Interviewer: How does this antibody Fv sit on its target, profilin from Schizosaccharomyces pombe?

Target: MSWQAYVDTSLLGTGKIDRAAIVSRAGDSVWAASAGFNLSPQEIQGLAAGFQDPPSMFGTGIILAGQKYITIRAEGRSIYGKLQKEGIICVATKLCILVSHYPETTLPGEAAKITEALADYLVGVGY

Starting design: VH: EVQLVESGAEVKKPGSSVKVSCKASGYTFTYYGIHWVRQAPGQGLEWMGGIIPILLLRYYAQKFQGRVTITADESTSTAYMELSSLRSEDTAVYYCARGDYRKGMAMDVWGQGTTVTVSS VL: QSALTQPASVSGSLGQSVTISCTGTSSDVGDLMHFSWYQQHPGKAPNLMIYETNRQSGVSNRFSGSKSGNTASLTISGLQAEDEADYYCSSLDPNLNTVFGGGTKLTVL

The predicted pose of the binder on its target:
């Protein structure tokens, strides 16, 4: 299974997540992304740094694809943000960070469950 | 109580297909995977493939690629395995097993097995 | 893909210990990971005993798993008559597909 297949099938294919990416844990490369979900080098570096000190994300917010999300959870491997009725779910594994954007029509908990399940699977098989 | 209950025994002719069902209960169906494993008489376990419904992931052992189709119906908590172009060597007991993807897909709950006999 | 090799049979006396080996190759990914062990009594479905080096819930502490490099080992101490069964190891191959060893028949003397 390629990294793009995880984005296209396991995240986008659910119909609950409309933009997604997988980036390196170090925040230095994008392994896969949905069309138009453009994460800058500064953004992925900032996200990776947030996982080194999750509470700091409450002060800075989460900046991804040119949007700033208000941090509503930042602990352990999970950093969640909200912008109006949309949101972002970021989950770190051993080697990568999963990034899921959900639209207004998706329950935030459902987007989180899908993204966390993929993280659990990747960790379970060594990523 | 977590349970997997498989459909009943089948007798099939060569060249036909069989579809075995696996009804799950006692847990949230989509948050675990389902493996399909068969065992011919007097033989060992042979993994055929699996599915992780919440992730929409499907896996097929290369030996069965093109002959096996694994699906799930979340509304009924049921997984299915269909094997086409049956031959006499496909005679086996077919198990479904729950895969815990937090444990490297270890198979922590098993169905009772479905005997499929392929004979002319 | 890596093969998992188990002895065809092992035996031990009541109250003794036995060890069943499972050896693979790691030509593509380093050491093989995610070894699991299953016990199967005649006419019944397999049961998960060990995943990596952890006992599955409800499994007697007489069962323990270990690994070193590409070899996993299942050790059964204090052998009892009901331990007589077939034992299978499994692992993930480089494509994250499950593979089984050929199985080991344990006879309790």
């Amino acid at each position: 299974m390629s990294w793009q297949a995880y984005v296209d099938t396991s995240l986008l294919g659910t119909g609950k997540i409309d933009r997604a990416a997988i980036v390196s844990r170090a925040g230095d490369s994008v392994w896969a992304a949905s069309a138009g979900f453009n994460l800058s080098p500064q953004e992925i570096q900032g996200l990776a740094a947030g996982f080194q000190d999750p509470p700091s994300m409450f002060g800075t917010g989460i900046i991804l694809a040119g949007q700033k999300y208000i941090t509503i959870r930042a602990e352990g491997r999970s950093i969640y943000g909200k912008l109006q009725k949309e949101g972002i779910i970021c989950v770190a594994t051993k080697l990568c960070i999963l990034v899921s954007h959900y639209p207004e029509t998706t329950l935030p908990g459902e987007a989180a469950k899908i993204t966390e399940a993929l993280a659990d699977y990747l960790v379970g098989v060594g990523y | 109580e977590v349970q997997l209950v498989e459909s009943g025994a089948e007798v099939k002719k060569p060249g036909s297909s069989v579809k075995v069902s696996c009804k799950a209960s006692g847990y949230t169906f989509t948050y675990y995977g389902i493996h399909w494993v068969r065992q011919a008489p007097g033989q060992g376990l042979e993994w055929m493939g699996g599915i992780i419904p919440i992730l929409l992931l499907r896996y097929y052992a290369q030996k069965f690629q093109g002959r096996v189709t694994i699906t799930a119906d979340e509304s009924t908590s049921t997984a299915y395995m269909e094997l086409s172009s049956l031959r006499s060597e496909d005679t086996a007991v077919y198990y479904c097993a729950r895969g815990d993807y937090r444990k490297g897909m270890a198979m922590d709950v098993w169905g009772q097995g479905t005997t499929v006999t392929v004979s002319s | 893909q890596s093969a998992l090799t188990q002895p065809a049979s092992v035996s031990g006396s009541l109250g003794q210990s036995v060890t069943i080996s499972c050896t693979g190759t790691s030509s593509d990914v380093g050491d093989l990971m995610h070894f699991s062990w299953y016990q199967q009594h005649p006419g019944k479905a397999p049961n998960l005993m060990i995943y990596e080096t952890n006992r599955q819930s409800g499994v007697s502490n007489r069962f323990s798993g270990s690994k070193s490099g590409n070899t996993a080992s299942l050790t059964i101490s204090g052998l009892q008559a009901e331990d007589e069964a077939d034992y299978y190891c499994s692992s993930l191959d480089p494509n994250l597909n499950t593979v089984f060893g050929g199985g080991t028949k344990l006879t309790v003397l």

Designer: It lies mainly against helices. Numbering sequentially along each chain, heavy Ile52, Ile54, Leu55, Leu56 and Leu57 form a hydrophobic patch in CDR-H2, partly gathered around target Tyr121. CDR-H3 reaches target Asp120, while light His34, Leu92 and Leu96 meet target Val125. All structures and binding changes here are computed, with none measured experimentally. Each variant builds on the best design so far, the incumbent.

Interviewer: What does heavy Ile54Leu/Tyr101His do?

Designer: Predicted binding is about the same, so the start stays. Both positions lose target Ala117, which heavy Tyr31 picks up, and heavy Leu54 reaches target Ile114. Heavy Arg102 loses its salt bridge to target Asp120, while heavy Met105 gains target Tyr121. Gains and losses may cancel.

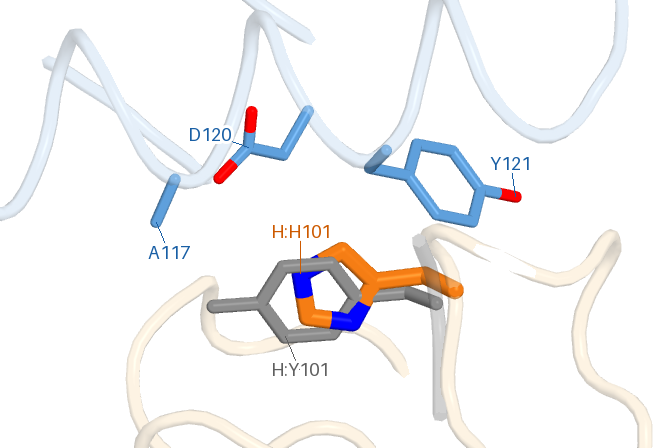
Heavy Tyr101His, with the old side chain gray, the new one orange, and target Ala117, Asp120 and Tyr121 blue. Dashes in these pictures mark polar contacts in a single prediction; the text goes by what most predictions agree on, which may be fewer bonds.

Interviewer: And heavy Leu57Ala?

Designer: It is predicted to diminish binding sharply. The leucine rests against target Met1, Tyr6 and Tyr121, and with alanine no reliable bound arrangement emerges. A methyl group is probably too short to span those hydrophobic residues.

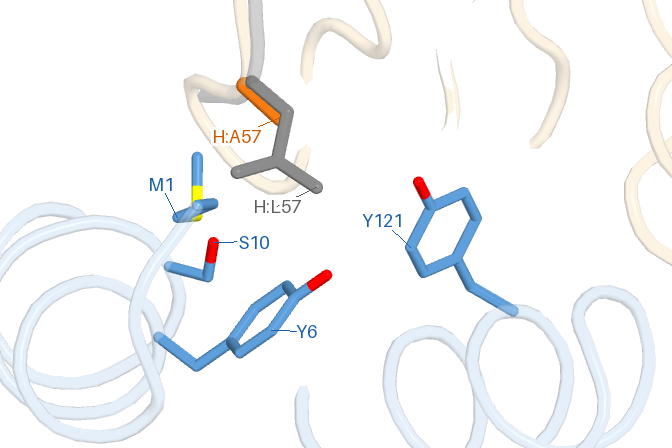
Heavy Leu57Ala beside target Met1, Tyr6, Ser10 and Tyr121.

Interviewer: What about heavy Leu57Ser/Tyr59Trp?

Designer: That is expected to reduce affinity greatly. The complex is too uncertain to read new contacts from. Serine gives up the leucine's hydrophobic bulk, and tryptophan may be unable to replace heavy Tyr59's hydrogen bond to target Tyr121. Either could be responsible.

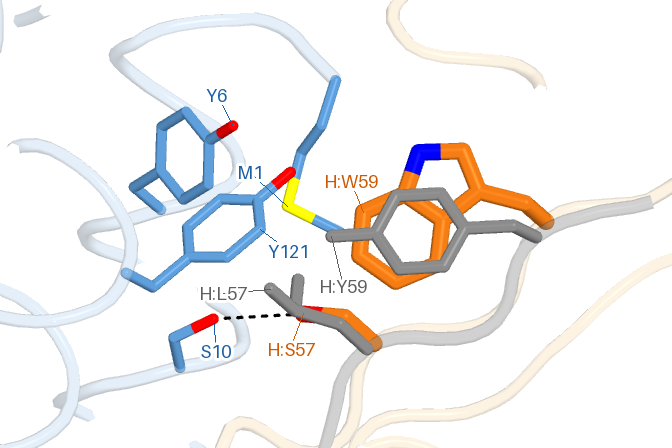
Heavy Leu57Ser/Tyr59Trp with target Met1, Tyr6, Ser10 and Tyr121.

Interviewer: How does heavy Tyr31Trp/Tyr101Ile/Gly104Thr fare?

Designer: This variant is predicted to diminish binding. The tryptophan keeps target Lys113 and the threonine, like glycine, only grazes target Gly124, but the isoleucine loses target Ala117. Elsewhere, heavy Ile54, heavy Leu55 and light His34 each lose some packing, suggesting a general loosening that I can't assign to one edit.

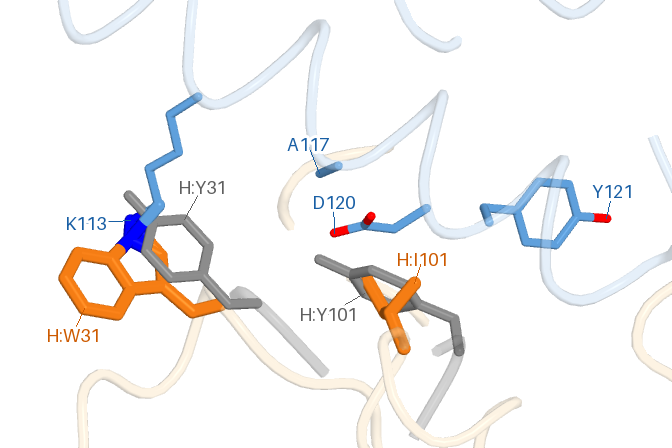
Heavy Tyr31Trp/Tyr101Ile with target Lys113, Ala117, Asp120 and Tyr121.

Interviewer: And heavy Arg102His/Gly104Asn?

Designer: Greatly reduced affinity is expected, with no dependable placement of the antibody. Histidine is shorter than arginine and mostly neutral, so it probably can't keep the salt bridge to target Asp120. The asparagine may also crowd the loop near target Gly124.

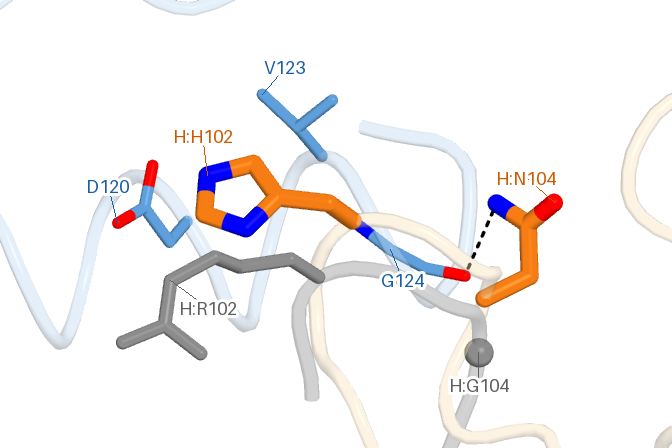
Heavy Arg102His/Gly104Asn near target Asp120, Val123 and Gly124.

Interviewer: What comes of heavy Leu55Phe/Leu56Ser?

Designer: The pair is predicted to diminish binding severely, leaving the new contacts unclear. Heavy Leu55 nestles among target Ser10, Ala117, Leu118 and Tyr121, where a rigid ring may not fit. Heavy Leu56 covers target Gly13 and Thr14, which a small polar serine would probably do poorly.

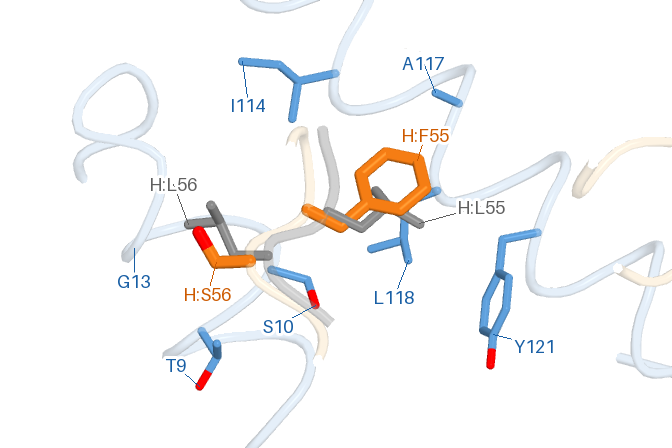
Heavy Leu55Phe/Leu56Ser with target Ser10, Gly13, Ala117, Leu118 and Tyr121.

Interviewer: What about heavy Lys103Arg with light Met33Arg?

Designer: Together they are predicted to boost binding strongly, and this becomes the incumbent. Neither old residue touches the target consistently. Now heavy Arg103 brushes target Gly124, and light Arg33 brushes target Val125 and Tyr127. Arginines may suit the target's nearby C-terminus, but such faint contacts don't explain so large a gain or show which edit matters.

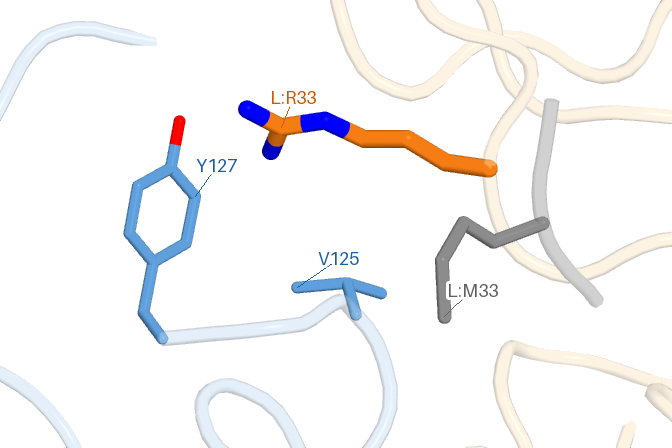
Light Met33Arg beside target Val125 and Tyr127.

Interviewer: From there, heavy Leu55Thr/Tyr101Val/Gly104Asn?

Designer: They are expected to reduce affinity steeply, and no trustworthy complex results. Threonine and valine would offer less surface to target Ala117 and Tyr121. In the incumbent, heavy Gly104 also makes a backbone-to-backbone hydrogen bond with target Gly124, which asparagine might disturb.

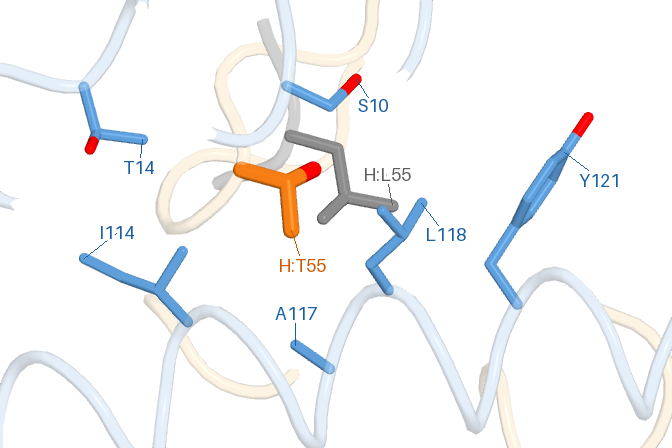
Heavy Leu55Thr among target Ser10, Ala117, Leu118 and Tyr121.

Interviewer: And heavy Gly99Ala?

Designer: Expected affinity is essentially unchanged, so the edit is not kept. Neither residue has a stable target contact, and heavy Ile54 loses its packing against target Lys113 at little apparent cost.

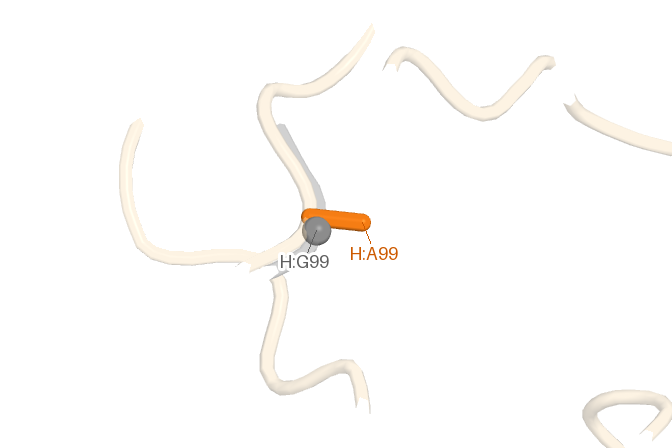
Heavy Gly99Ala, with no target residue close enough to draw.

Interviewer: How about heavy Ile54Asn/Arg102Ser with light Arg33Asn?

Designer: That combination is predicted to diminish binding greatly. Heavy position 54 loses target Lys113 and only skims Ala117, heavy Ser102 scarcely reaches target Asp120, and light Asn33 has no lasting contact. Heavy Leu56 gains target Thr9, but light His34 loses its hydrogen bond to target Gly124. The small polar replacements seem to lack the reach and packing surface needed.

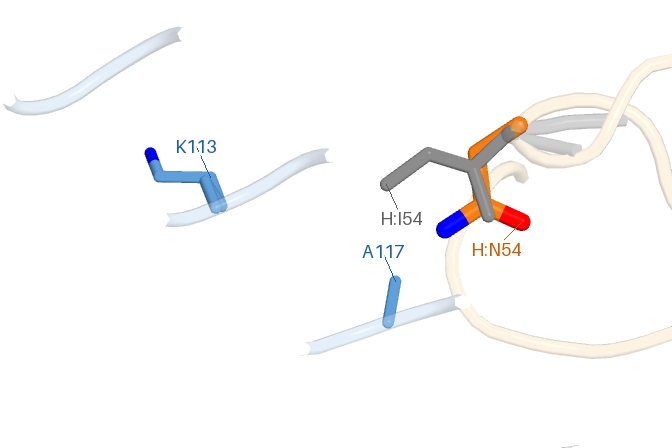
Heavy Ile54Asn beside target Lys113 and Ala117.

Interviewer: What does heavy Ile54Leu do alone?

Designer: It leaves predicted binding about level, and the incumbent stands. Leucine covers target Lys113 and Ala117 as isoleucine does, although light His34 loses its hydrogen bond to target Gly124. Either aliphatic shape appears to serve.

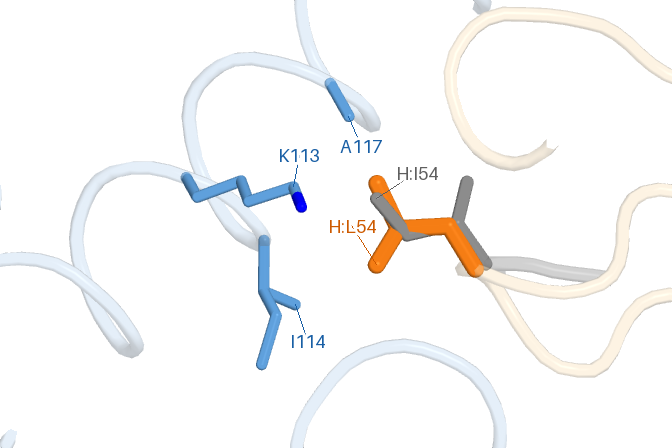
Heavy Ile54Leu with target Lys113, Ile114 and Ala117.

Interviewer: And heavy Leu57Trp/Gly104Arg with light His34Tyr?

Designer: Much diminished binding is predicted, with the bound geometry unresolved. All three add bulk where the incumbent already meets the target: heavy Leu57 at target Met1, Tyr6 and Tyr121, heavy Gly104 at target Gly124, and light His34 through hydrogen bonds to the backbone of target Gly124, Val125 and Gly126. Crowding at any of them is plausible.

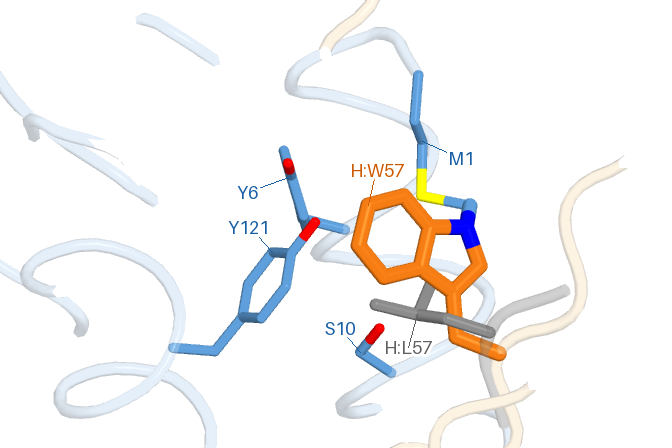
Heavy Leu57Trp near target Met1, Tyr6, Ser10 and Tyr121.

Interviewer: What about heavy Gly99Ala/Ala106Ile with light Phe35Leu?

Designer: This variant is expected to enhance affinity, and it becomes the incumbent. None of these positions steadily contacts the target before or after, but heavy Met105 now settles against target Tyr121. The edits may reshape the support beneath CDR-H3. Since heavy Gly99Ala was neutral alone, the gain probably needs at least one of the others.

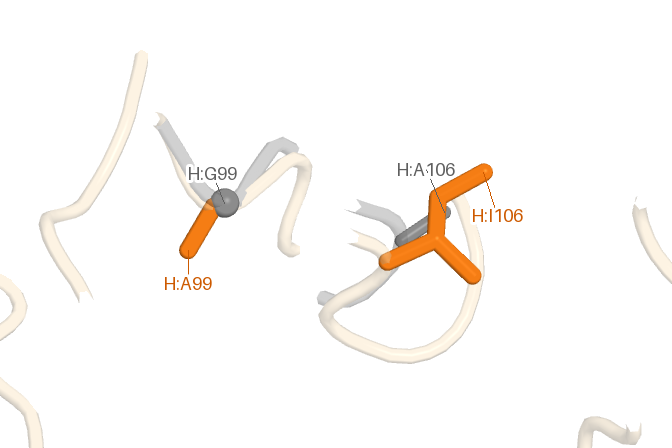
Heavy Gly99Ala/Ala106Ile, with no target residue near enough to show.

Interviewer: And heavy Arg103Gly?

Designer: It is expected to reduce affinity drastically. The arginine only brushes target Gly124, yet more than that touch disappears. Heavy Tyr59 and Gly104 lose their hydrogen bonds to target Tyr121 and Gly124, respectively, and heavy Arg102 loses its salt bridge to target Asp120. Consecutive glycines may make the loop too flexible.

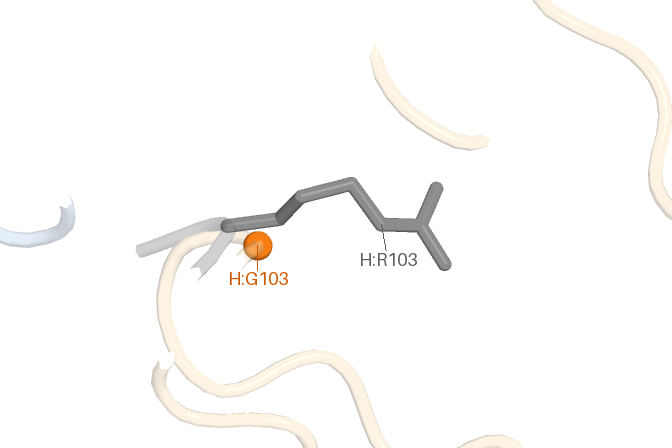
Heavy Arg103Gly, with no target residue within drawing range.

Interviewer: What does light Asp31Arg do?

Designer: It is predicted to boost binding slightly, and is carried forward. Neither side chain contacts the target consistently, so contacts don't explain this. The charge reversal might act at a distance.

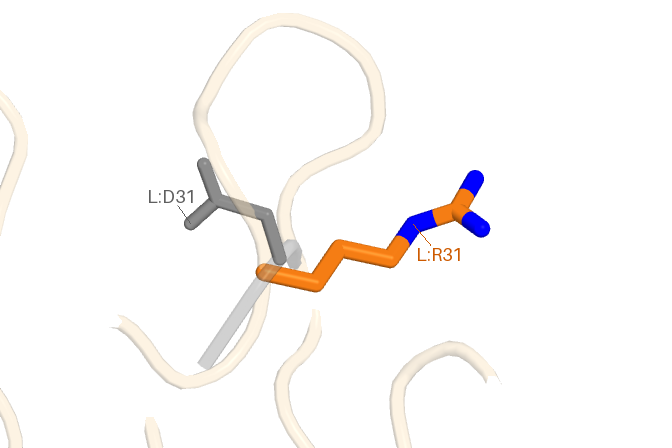
Light Asp31Arg, with no target residue close enough to appear.

Interviewer: Which design is best overall?

Designer: The one carrying heavy Gly99Ala/Lys103Arg/Ala106Ile and light Asp31Arg/Met33Arg/Phe35Leu. Together these are expected to enhance affinity greatly over the start, and the interface is modelled with confidence.

Final design: VH: EVQLVESGAEVKKPGSSVKVSCKASGYTFTYYGIHWVRQAPGQGLEWMGGIIPILLLRYYAQKFQGRVTITADESTSTAYMELSSLRSEDTAVYYCARADYRRGMIMDVWGQGTTVTVSS VL: QSALTQPASVSGSLGQSVTISCTGTSSDVGRLRHLSWYQQHPGKAPNLMIYETNRQSGVSNRFSGSKSGNTASLTISGLQAEDEADYYCSSLDPNLNTVFGGGTKLTVL

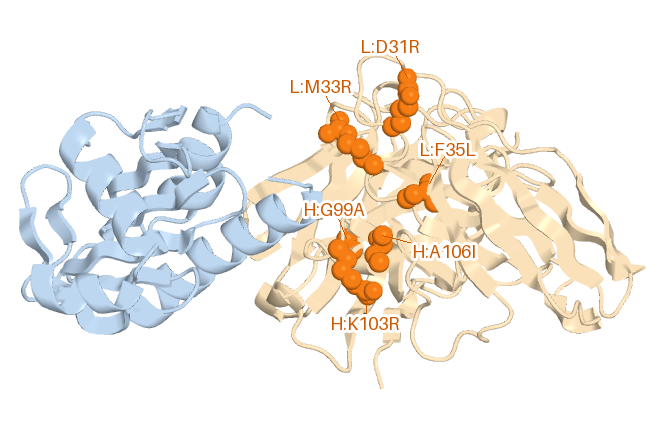
The whole final complex, with the target pale blue, the binder pale orange and side chains that differ from the start as orange spheres.

Interviewer: So what does this target want from a binder?

Designer: The predictions favor medium-sized aliphatic side chains against its helices: leucines at heavy 55, 56 and 57, and isoleucine or leucine at heavy 54. Target Tyr121 is the hub, met by heavy Ile52, Leu55, Leu57, Tyr101 and Met105 and hydrogen-bonded by heavy Tyr59. Heavy Arg102 pairs with target Asp120, heavy Gly104 and light His34 bond to the backbone near the target's C-terminus, and light Leu92 and Leu96 cover target Val125.

Around that core, they favor arginines at heavy 103 and light 31 and 33, with aliphatic residues at heavy 99 and 106 and light 35, though several of these are judged only in groups. They disfavor alanine at heavy 57 and glycine at heavy 103. Less certainly, because those edits came with others, they argue against resizing heavy Leu55, shortening heavy Arg102 or giving heavy Gly104 a side chain.